# Reshaping a nanobody interface against a DUF3887 protein

The target is a DUF3887 domain-containing protein from Bacillaceae. The site combines a β-sheet surface, including a run of acidic residues, with aromatic side chains from a neighboring helical region.

Target sequence: MDYAIIGGFYVQFYKCKGLLKMDTRERFRAKTIEGFWETFNNWKEEYPEEYEETFKEGFKSEKLSIYINTVSFTITNYPDEDFIHVVIRLNFEYDDSVIGEYRMVFDYETGEVDDDIFSVY

Starting nanobody: QVQLQESGGGLVQAGGSLRLSCAASGSGVFLGTMGWYRQAPGKEREFVAGIKRRGKTEYADSVKGRFTISRDNDTVYLQMNSLKPEDTAVYYCAAWDPVNRPRVENVDYWGQGTQVTVSS

Here is the predicted structure of the unmutated complex.
């Protein structure tokens, strides 16, 4: 643990490396999968006609496949570096066809979930 | 295509209240960040309030404590209390990607606008 004393204050310096280390990636992956199911179920409940149209013969969970498509590091409002995000993009397939996408957005500084987006094609 | 339609504008006396609504139409999406901008005559369009799908809100300093934004899926509401003459403007519903700050150039979808007029 490293300290620097400046004017009688303790200052703790961290270098922000490895935010995307393996254990952080696993946590972000888990949050994204959890968020997908939460949002998928909300979509089923709130838009039942769309849901039934998508799964006309009934939803069968064994036909659904989900996977991470991309992980992106995004800086927006440059040079105002306050708005840095990690975006995880998940595809979901049904009966071997991609039917939608889910994006989870993480705040870079805190690692907390900031928002998400759900699309059915 | 996503289309945004505002409602709830009108004429109100200073100190009064109005509630704006904006409904999105289009297939198969939960939109990212939604919110409101406004444009007074002779002025540039400015951010008023935004709300993320996960519920986090942001307000322009000029409306904090008086306006409340809320959201039900892709329908967004703006409760405007303690209205002042300087709140007179056309109010636009907007939607944008949550990775972006709320700036006019970052808006992906605009509504048609609804007039709010606050008389003295």
């Amino acid at each position: 643990m490293d300290y620097a004393i400046i004017g009688g204050f303790y200052v703790q310096f961290y270098k922000c490396k490895g935010l995307l280390k393996m254990d952080t990636r696993e946590r972000f992956r888990a949050k994204t999968i959890e968020g997908f199911w939460e949002t998928f179920n909300n979509w089923k409940e709130e838009y039942p006609e769309e849901y039934e149209e998508t799964f006309k013969e009934g939803f069968k969970s064994e036909k659904l496949s989900i996977y991470i498509n991309t992980v992106s590091f995004t800086i927006t409002n440059y040079p105002d570096e306050d708005f840095i995000h990690v975006v995880i993009r998940l595809n979901f397939e049904y009966d071997d066809s991609v039917i939608g996408e889910y994006r989870m957005v993480f705040d870079y500084e805190t690692g907390e979930v900031d928002d998400d987006i759900f699309s059915v094609y | 295509q996503v289309q945004l339609q505002e409602s709830g504008g009108g004429l109100v006396q200073a100190g009064g209240s109005l509630r704006l609504s904006c409904a999105a139409s289009g297939s198969g999406v939960f939109l990212g960040t939604m919110g409101w901008y406004r444009q007074a005559p002779g002025k540039e369009r400015e951010f008023v309030a935004g709300i993320k799908r996960r519920g986090k809100t942001e307000y322009a300093d000029s409306v904090k404590g008086r306006f409340t934004i809320s959201r039900d899926n892709d329908t967004v509401y703006l409760q405007m209390n303690s209205l002042k003459p300087e709140d007179t403007a056309v109010y636009y519903c907007a939607a944008w990607d949550p990775v972006n700050r709320p700036r006019v150039e970052n808006v992906d979808y605009w509504g048609q606008g609804t007039q709010v007029t606050v008389s003295s």

All structures and outcomes here are computed, so each verdict reflects a predicted interface rather than a measured affinity. Numbering runs sequentially along each chain, without an antibody scheme. Mutations are always in the binder, and each variant is built on the best design so far, the working design.

## 1. R54Y and D97E

In CDR2, R54 forms salt bridges with target E38 and D116; in CDR3, D97 pairs with target R103. Carrying R54Y and D97E, the nanobody is predicted to bind about as well as before, and the working design stands. Y54 packs against target M104, V113, D115 and D116, while E97 keeps its bridge. New hydrogen bonds from binder T33 to target D115 may offset the lost charge pairs.

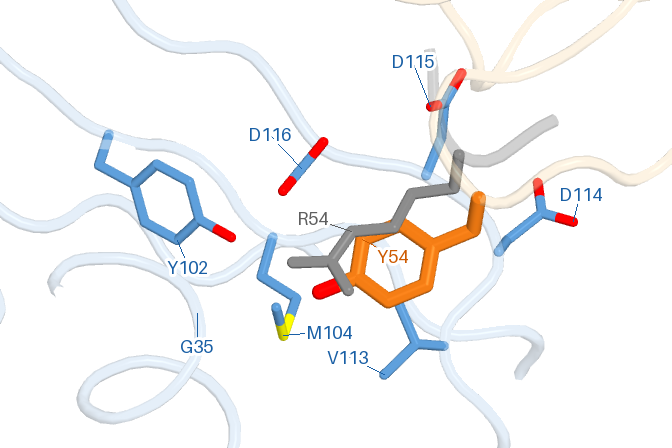
R54Y, with the old side chain gray, the new one orange, and target residues including M104, V113 and D116 blue. In every panel, a dashed line is a polar contact in that particular model; the description keeps to bonds found in a majority of the models.

## 2. F30Y and N100I

CDR1's F30 sits among target T39, W43, Y47 and F118; CDR3's N100 grazes target T76 and F83. With F30Y and N100I, modelled association is disfavored. Y30 keeps the packing and hydrogen-bonds to target W43's backbone, but loses the backbone bond to target F118, which may contribute. I100 finds no lasting contact.

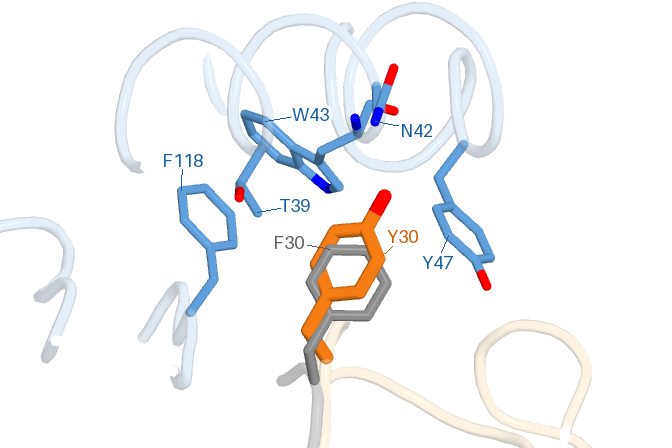
F30Y among target T39, W43, Y47 and F118.

## 3. G28R and R53H

CDR1's G28 bonds through its backbone to target E50 and V120; CDR2's R53 bonds to target T39 and D115 and salt-bridges D116. Checked in silico, G28R with R53H looks like an upgrade and becomes the working design. R28 adds packing on target E50 and V120 and a hydrogen bond to T54. H53 hydrogen-bonds to both target aspartates. The added reach at position 28 plausibly helps, though neither mutation is tested alone.

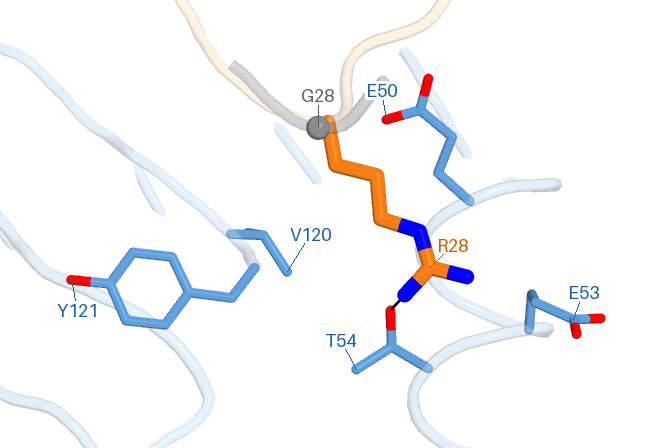
G28R beside target E50, T54 and V120.

## 4. R54N and V99L

Binder R54 bridges target E38 and D116, while CDR3's V99 rests on target T74, H85 and V105. When it comes to R54N with V99L, predicted binding gets much worse. N54 holds only target D114 and D115, and L99 trades target T74 for V87. Lost charge pairing and packing may compound a poorer fit for leucine.

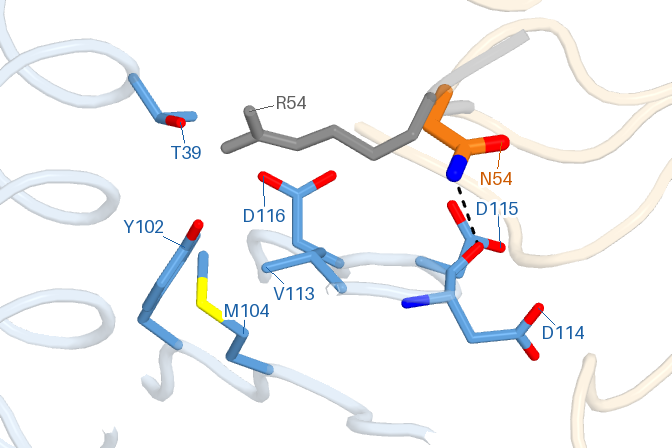
R54N near target D114, D115 and D116.

## 5. S27D and V99L

CDR1's S27 brushes target E50, and binder V99 bonds through its backbone to target T76. Carrying S27D and V99L, the nanobody is expected to bind more weakly. D27 has no stable partner, and L99 loses that bond. The larger side chain may displace the loop, or target E50 may repel the aspartate.

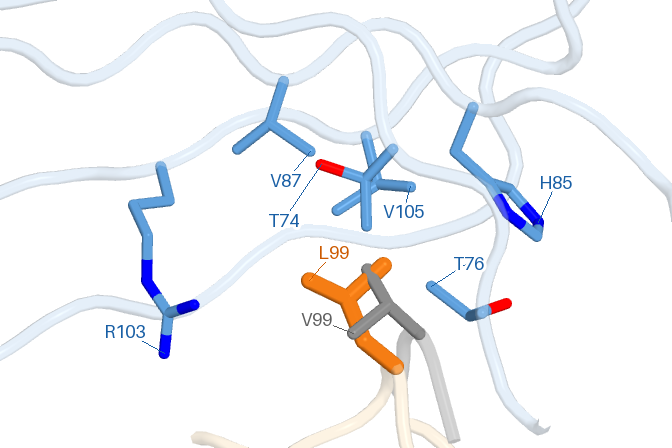
V99L near target T76, H85, V87 and V105.

## 6. F30Q and R101E

Binder F30 occupies the target's aromatic cluster; CDR3's R101 touches target N77 and pairs with E81. For the variant carrying F30Q and R101E, computed association is strongly disfavored. Q30 hydrogen-bonds to target D116 but abandons T39, W43 and Y47, and E101 loses the salt bridge. Polar contacts seem a poor exchange for ring packing.

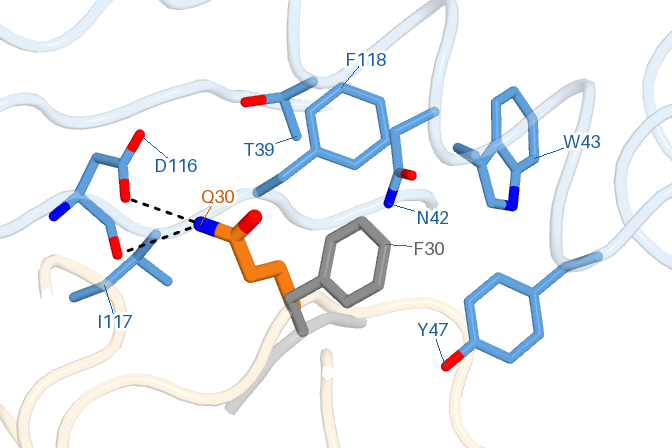
F30Q with target W43, Y47, D116 and F118.

## 7. F30Y and P98R

Binder F30 meets the target aromatics, and CDR3's P98 lies against target D115 and I117. In silico, F30Y with P98R looks like a major downgrade. Y30 only skims target I117 to S119, R98 has no settled contact, and binder V99 loses its bond to target T76. Proline may be needed to hold CDR3 in shape.

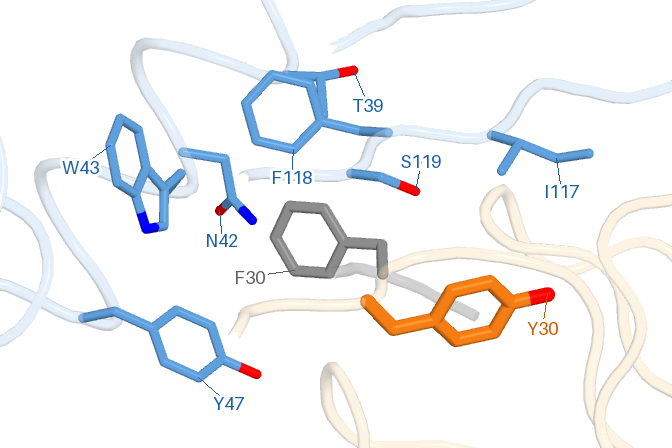
F30Y near target W43, I117, F118 and S119.

## 8. D97F and N100F

Binder D97 pairs with target R103, while binder N100 just reaches target T76. With D97F and N100F, predicted binding gets worse. F97 packs against target V87, R103 and I117, and F100 against target T76. The extra nonpolar contact apparently fails to repay the lost salt bridge.

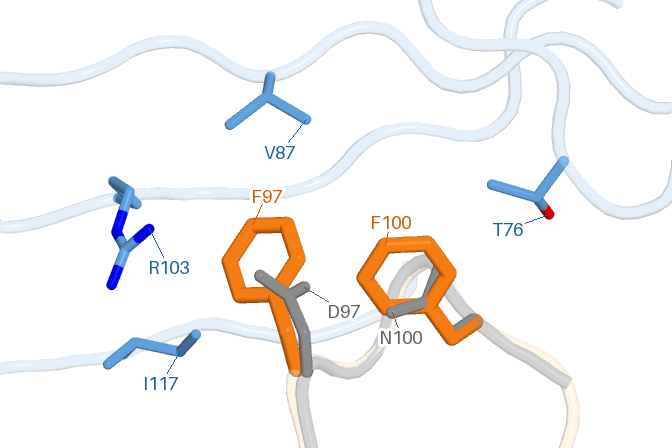
D97F and N100F with target T76, V87, R103 and I117.

## 9. F30E and R101L

Binder F30 contacts the aromatic cluster, and binder R101 bridges target E81. Carrying F30E and R101L, the nanobody is predicted to be a far weaker binder. E30 retains only target F118; L101 touches target T76 and N77 without the bridge. A carboxylate is probably costly to bury among these rings.

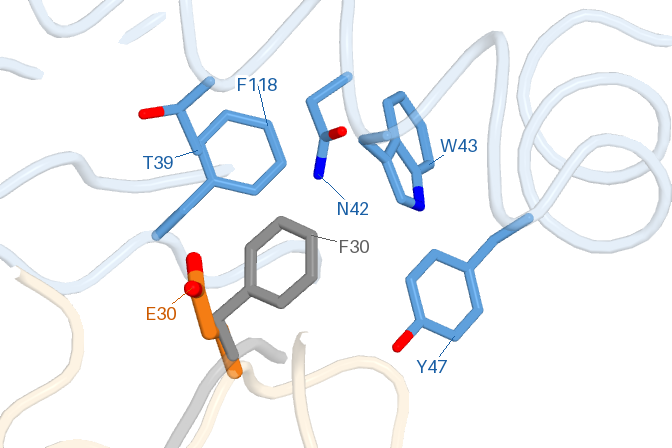
F30E among target W43, Y47 and F118.

## 10. G32D and R54Y

CDR1's G32 lightly touches target D115 and I117, and binder R54 engages target E38 and D116. With G32D and R54Y, modelled association is heavily disfavored. No reliable binding geometry emerges, so contacts cannot explain the result. Since R54Y is tolerated in variant 1, suspicion falls on placing an aspartate beside the target's acidic run.

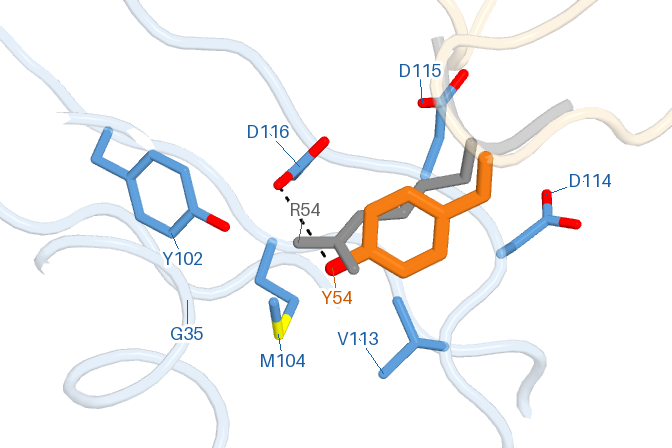
R54Y with target M104, V113, D115 and D116.

## 11. F30Y and T33F

Binder F30 packs in the aromatic cluster, while CDR1's T33 grazes target D115. Checked computationally, F30Y with T33F looks like a wash, and neither is kept. Y30 preserves the packing and the backbone bond to target F118, adding a hydrogen bond to target N42. F33 stays peripheral. Tyrosine seems acceptable when it sits as phenylalanine does.

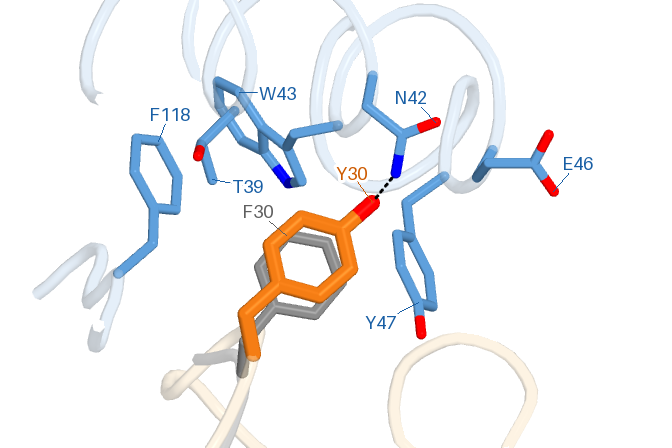
F30Y with target N42, W43, Y47 and F118.

## 12. G32R and K52E

Binder G32 lies near target D115 and I117, and CDR2's K52 salt-bridges target D114. As for G32R with K52E, predicted binding gets much worse. The model cannot place the nanobody with confidence. Repulsion between E52 and the target's aspartates is plausible, as is a poor fit for R32.

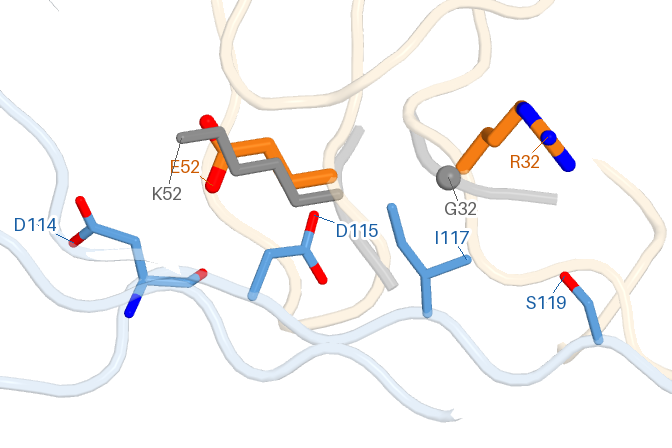
K52E and G32R near target D114, D115 and I117.

## 13. F30N and D97E

Binder F30 holds the target aromatics, and binder D97 pairs with target R103. Carrying F30N and D97E, the nanobody is expected to bind less well. N30 touches only target I117, while E97 keeps the bridge. Losing the ring and its backbone pairing is the likelier cause.

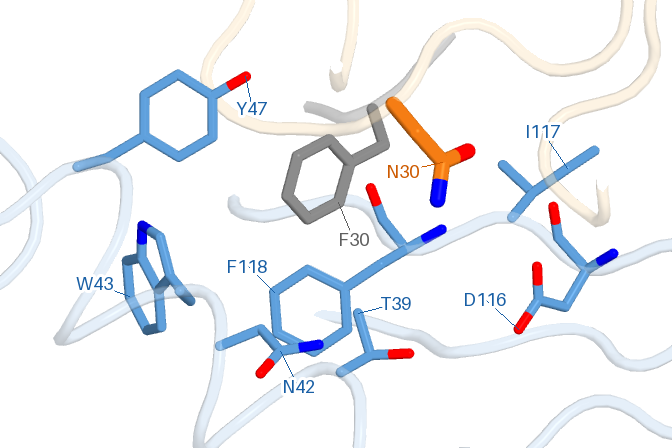
F30N near target W43, Y47, I117 and F118.

## 14. K56R and V99Y

CDR2's K56 bridges target D114; binder V99 sits on target T74, H85 and V105. For K56R with V99Y, computed association is strongly disfavored. R56 keeps its bridge, Y99 exchanges target T74 for V87, and binder R54 loses target E38. As with leucine, extra bulk at position 99 may shift the fit.

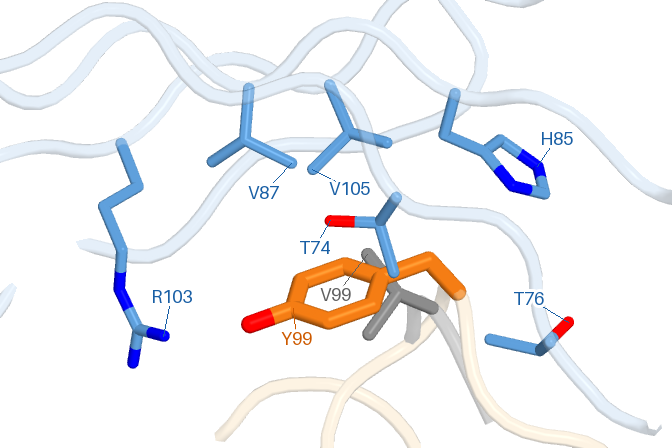
V99Y near target T74, H85, V87 and V105.

## 15. V29T and T33P

In CDR1, V29 rests against target S119 and T33 brushes target D115. In silico, V29T with T33P looks like an upgrade, and both enter the working design. T29 hydrogen-bonds to target W43, E50 and V120, while P33 makes little contact. Binder L31 takes over from F30 in backbone pairing with target F118. The new hydroxyl, a stiffer loop, or both could favor this rearrangement.

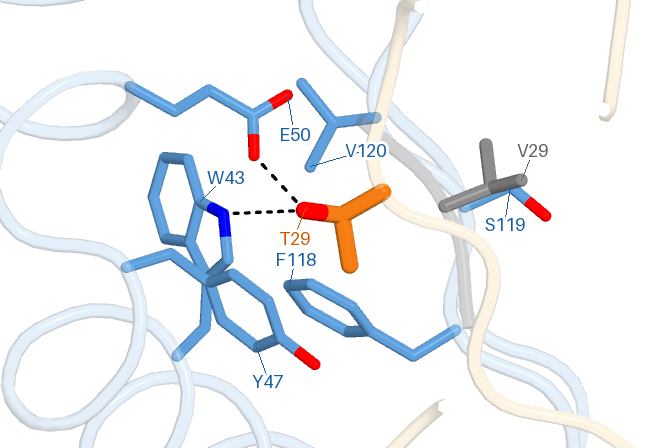
V29T with target W43, E50, F118 and V120.

## 16. G32N and N106T

Binder G32 skims target D116 and I117, and CDR3's N106 skims target N77. With G32N and N106T, predicted binding gets far worse. Both new side chains remain marginal, but binder T29 and L31 lose their backbone bonds to target V120 and F118. Asparagine may unsettle CDR1 without adding useful packing.

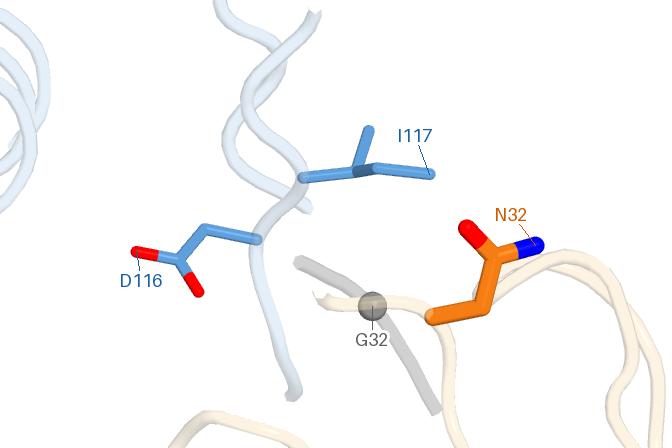
G32N beside target D116 and I117.

## 17. L31Y and G32M

Binder L31 packs and backbone-pairs with target F118, while binder G32 hardly contacts target D116 and I117. Carrying L31Y and G32M, the nanobody is predicted to bind more strongly and becomes the working design. Y31 lies against target T39 and Y47 and hydrogen-bonds to E46; M32 packs against target I117. Position 32 can therefore take a side chain, perhaps best a flexible, nonpolar one, although the two mutations' effects cannot be separated.

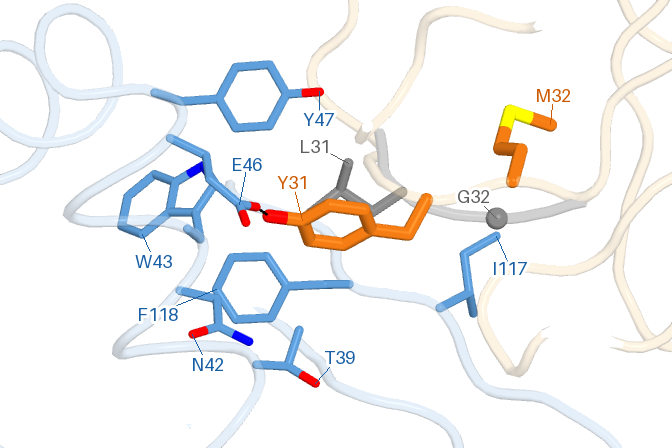
L31Y and G32M with target T39, E46, Y47 and I117.

## 18. H53Y and N106H

Binder H53 hydrogen-bonds to target D115 and D116, and binder N106 grazes target N77. With H53Y and N106H, modelled association is sharply disfavored. Y53 gains bonds to target T39 and N42, and H106 to target N77, but binder R54 loses its hold on target Y102 and D115. The larger ring may gain contacts at its neighbor's expense.

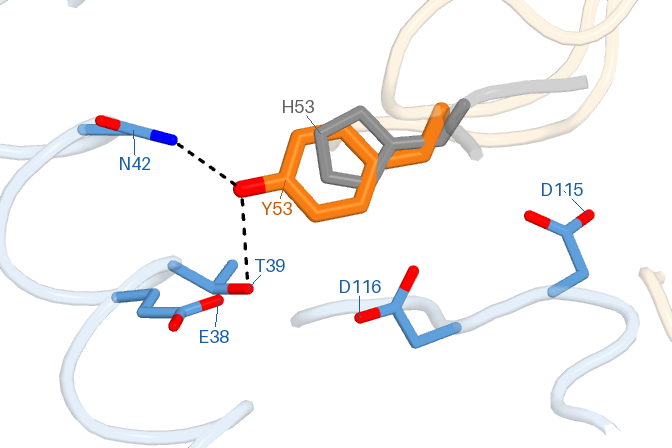
H53Y near target T39, N42, D115 and D116.

## The final design and what the target favors

The best design is variant 17, carrying G28R, V29T, L31Y, G32M, T33P and R53H. Its predicted binding is far better than the starting nanobody's, and its interface is modelled with confidence.

Final sequence: QVQLQESGGGLVQAGGSLRLSCAASGSRTFYMPMGWYRQAPGKEREFVAGIKHRGKTEYADSVKGRFTISRDNDTVYLQMNSLKPEDTAVYYCAAWDPVNRPRVENVDYWGQGTQVTVSS

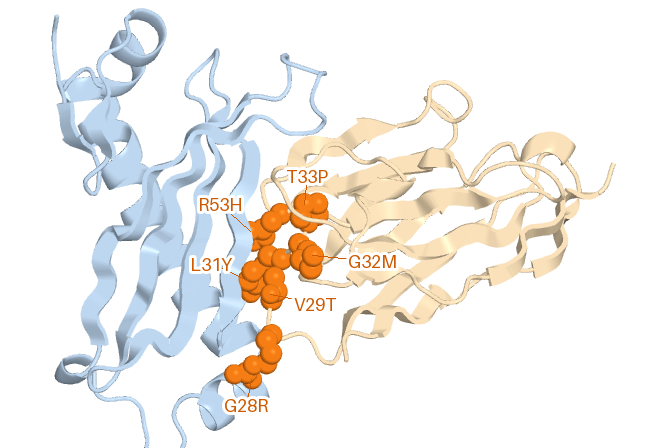
The final complex, with the target pale blue, the binder pale orange and mutated side chains as orange spheres.

The predictions favor a CDR1 that pairs with the target's backbone, here through R28 to target V120 and F30 to target F118. They favor an aromatic ring at binder position 30, most dependably phenylalanine, against target W43, Y47 and F118. Around it, binder T29 offers a hydrogen bond to target S119, Y31 covers the target helix, and M32 gives target I117 a nonpolar partner.

In CDR2, basic side chains at 52, 54 and 56 complement target E38, D114 and D116, with a compact hydrogen-bonding residue at 53. In CDR3, the models prefer an acid at 97 facing target R103, proline at 98, a small valine at 99 and arginine at 101.

Because mutations come in pairs, these individual preferences remain inferences. With that caution, the predictions argue against polar, nonaromatic residues at binder position 30, charged or amide side chains at 32, extra bulk at 99, and acids facing the target's aspartates.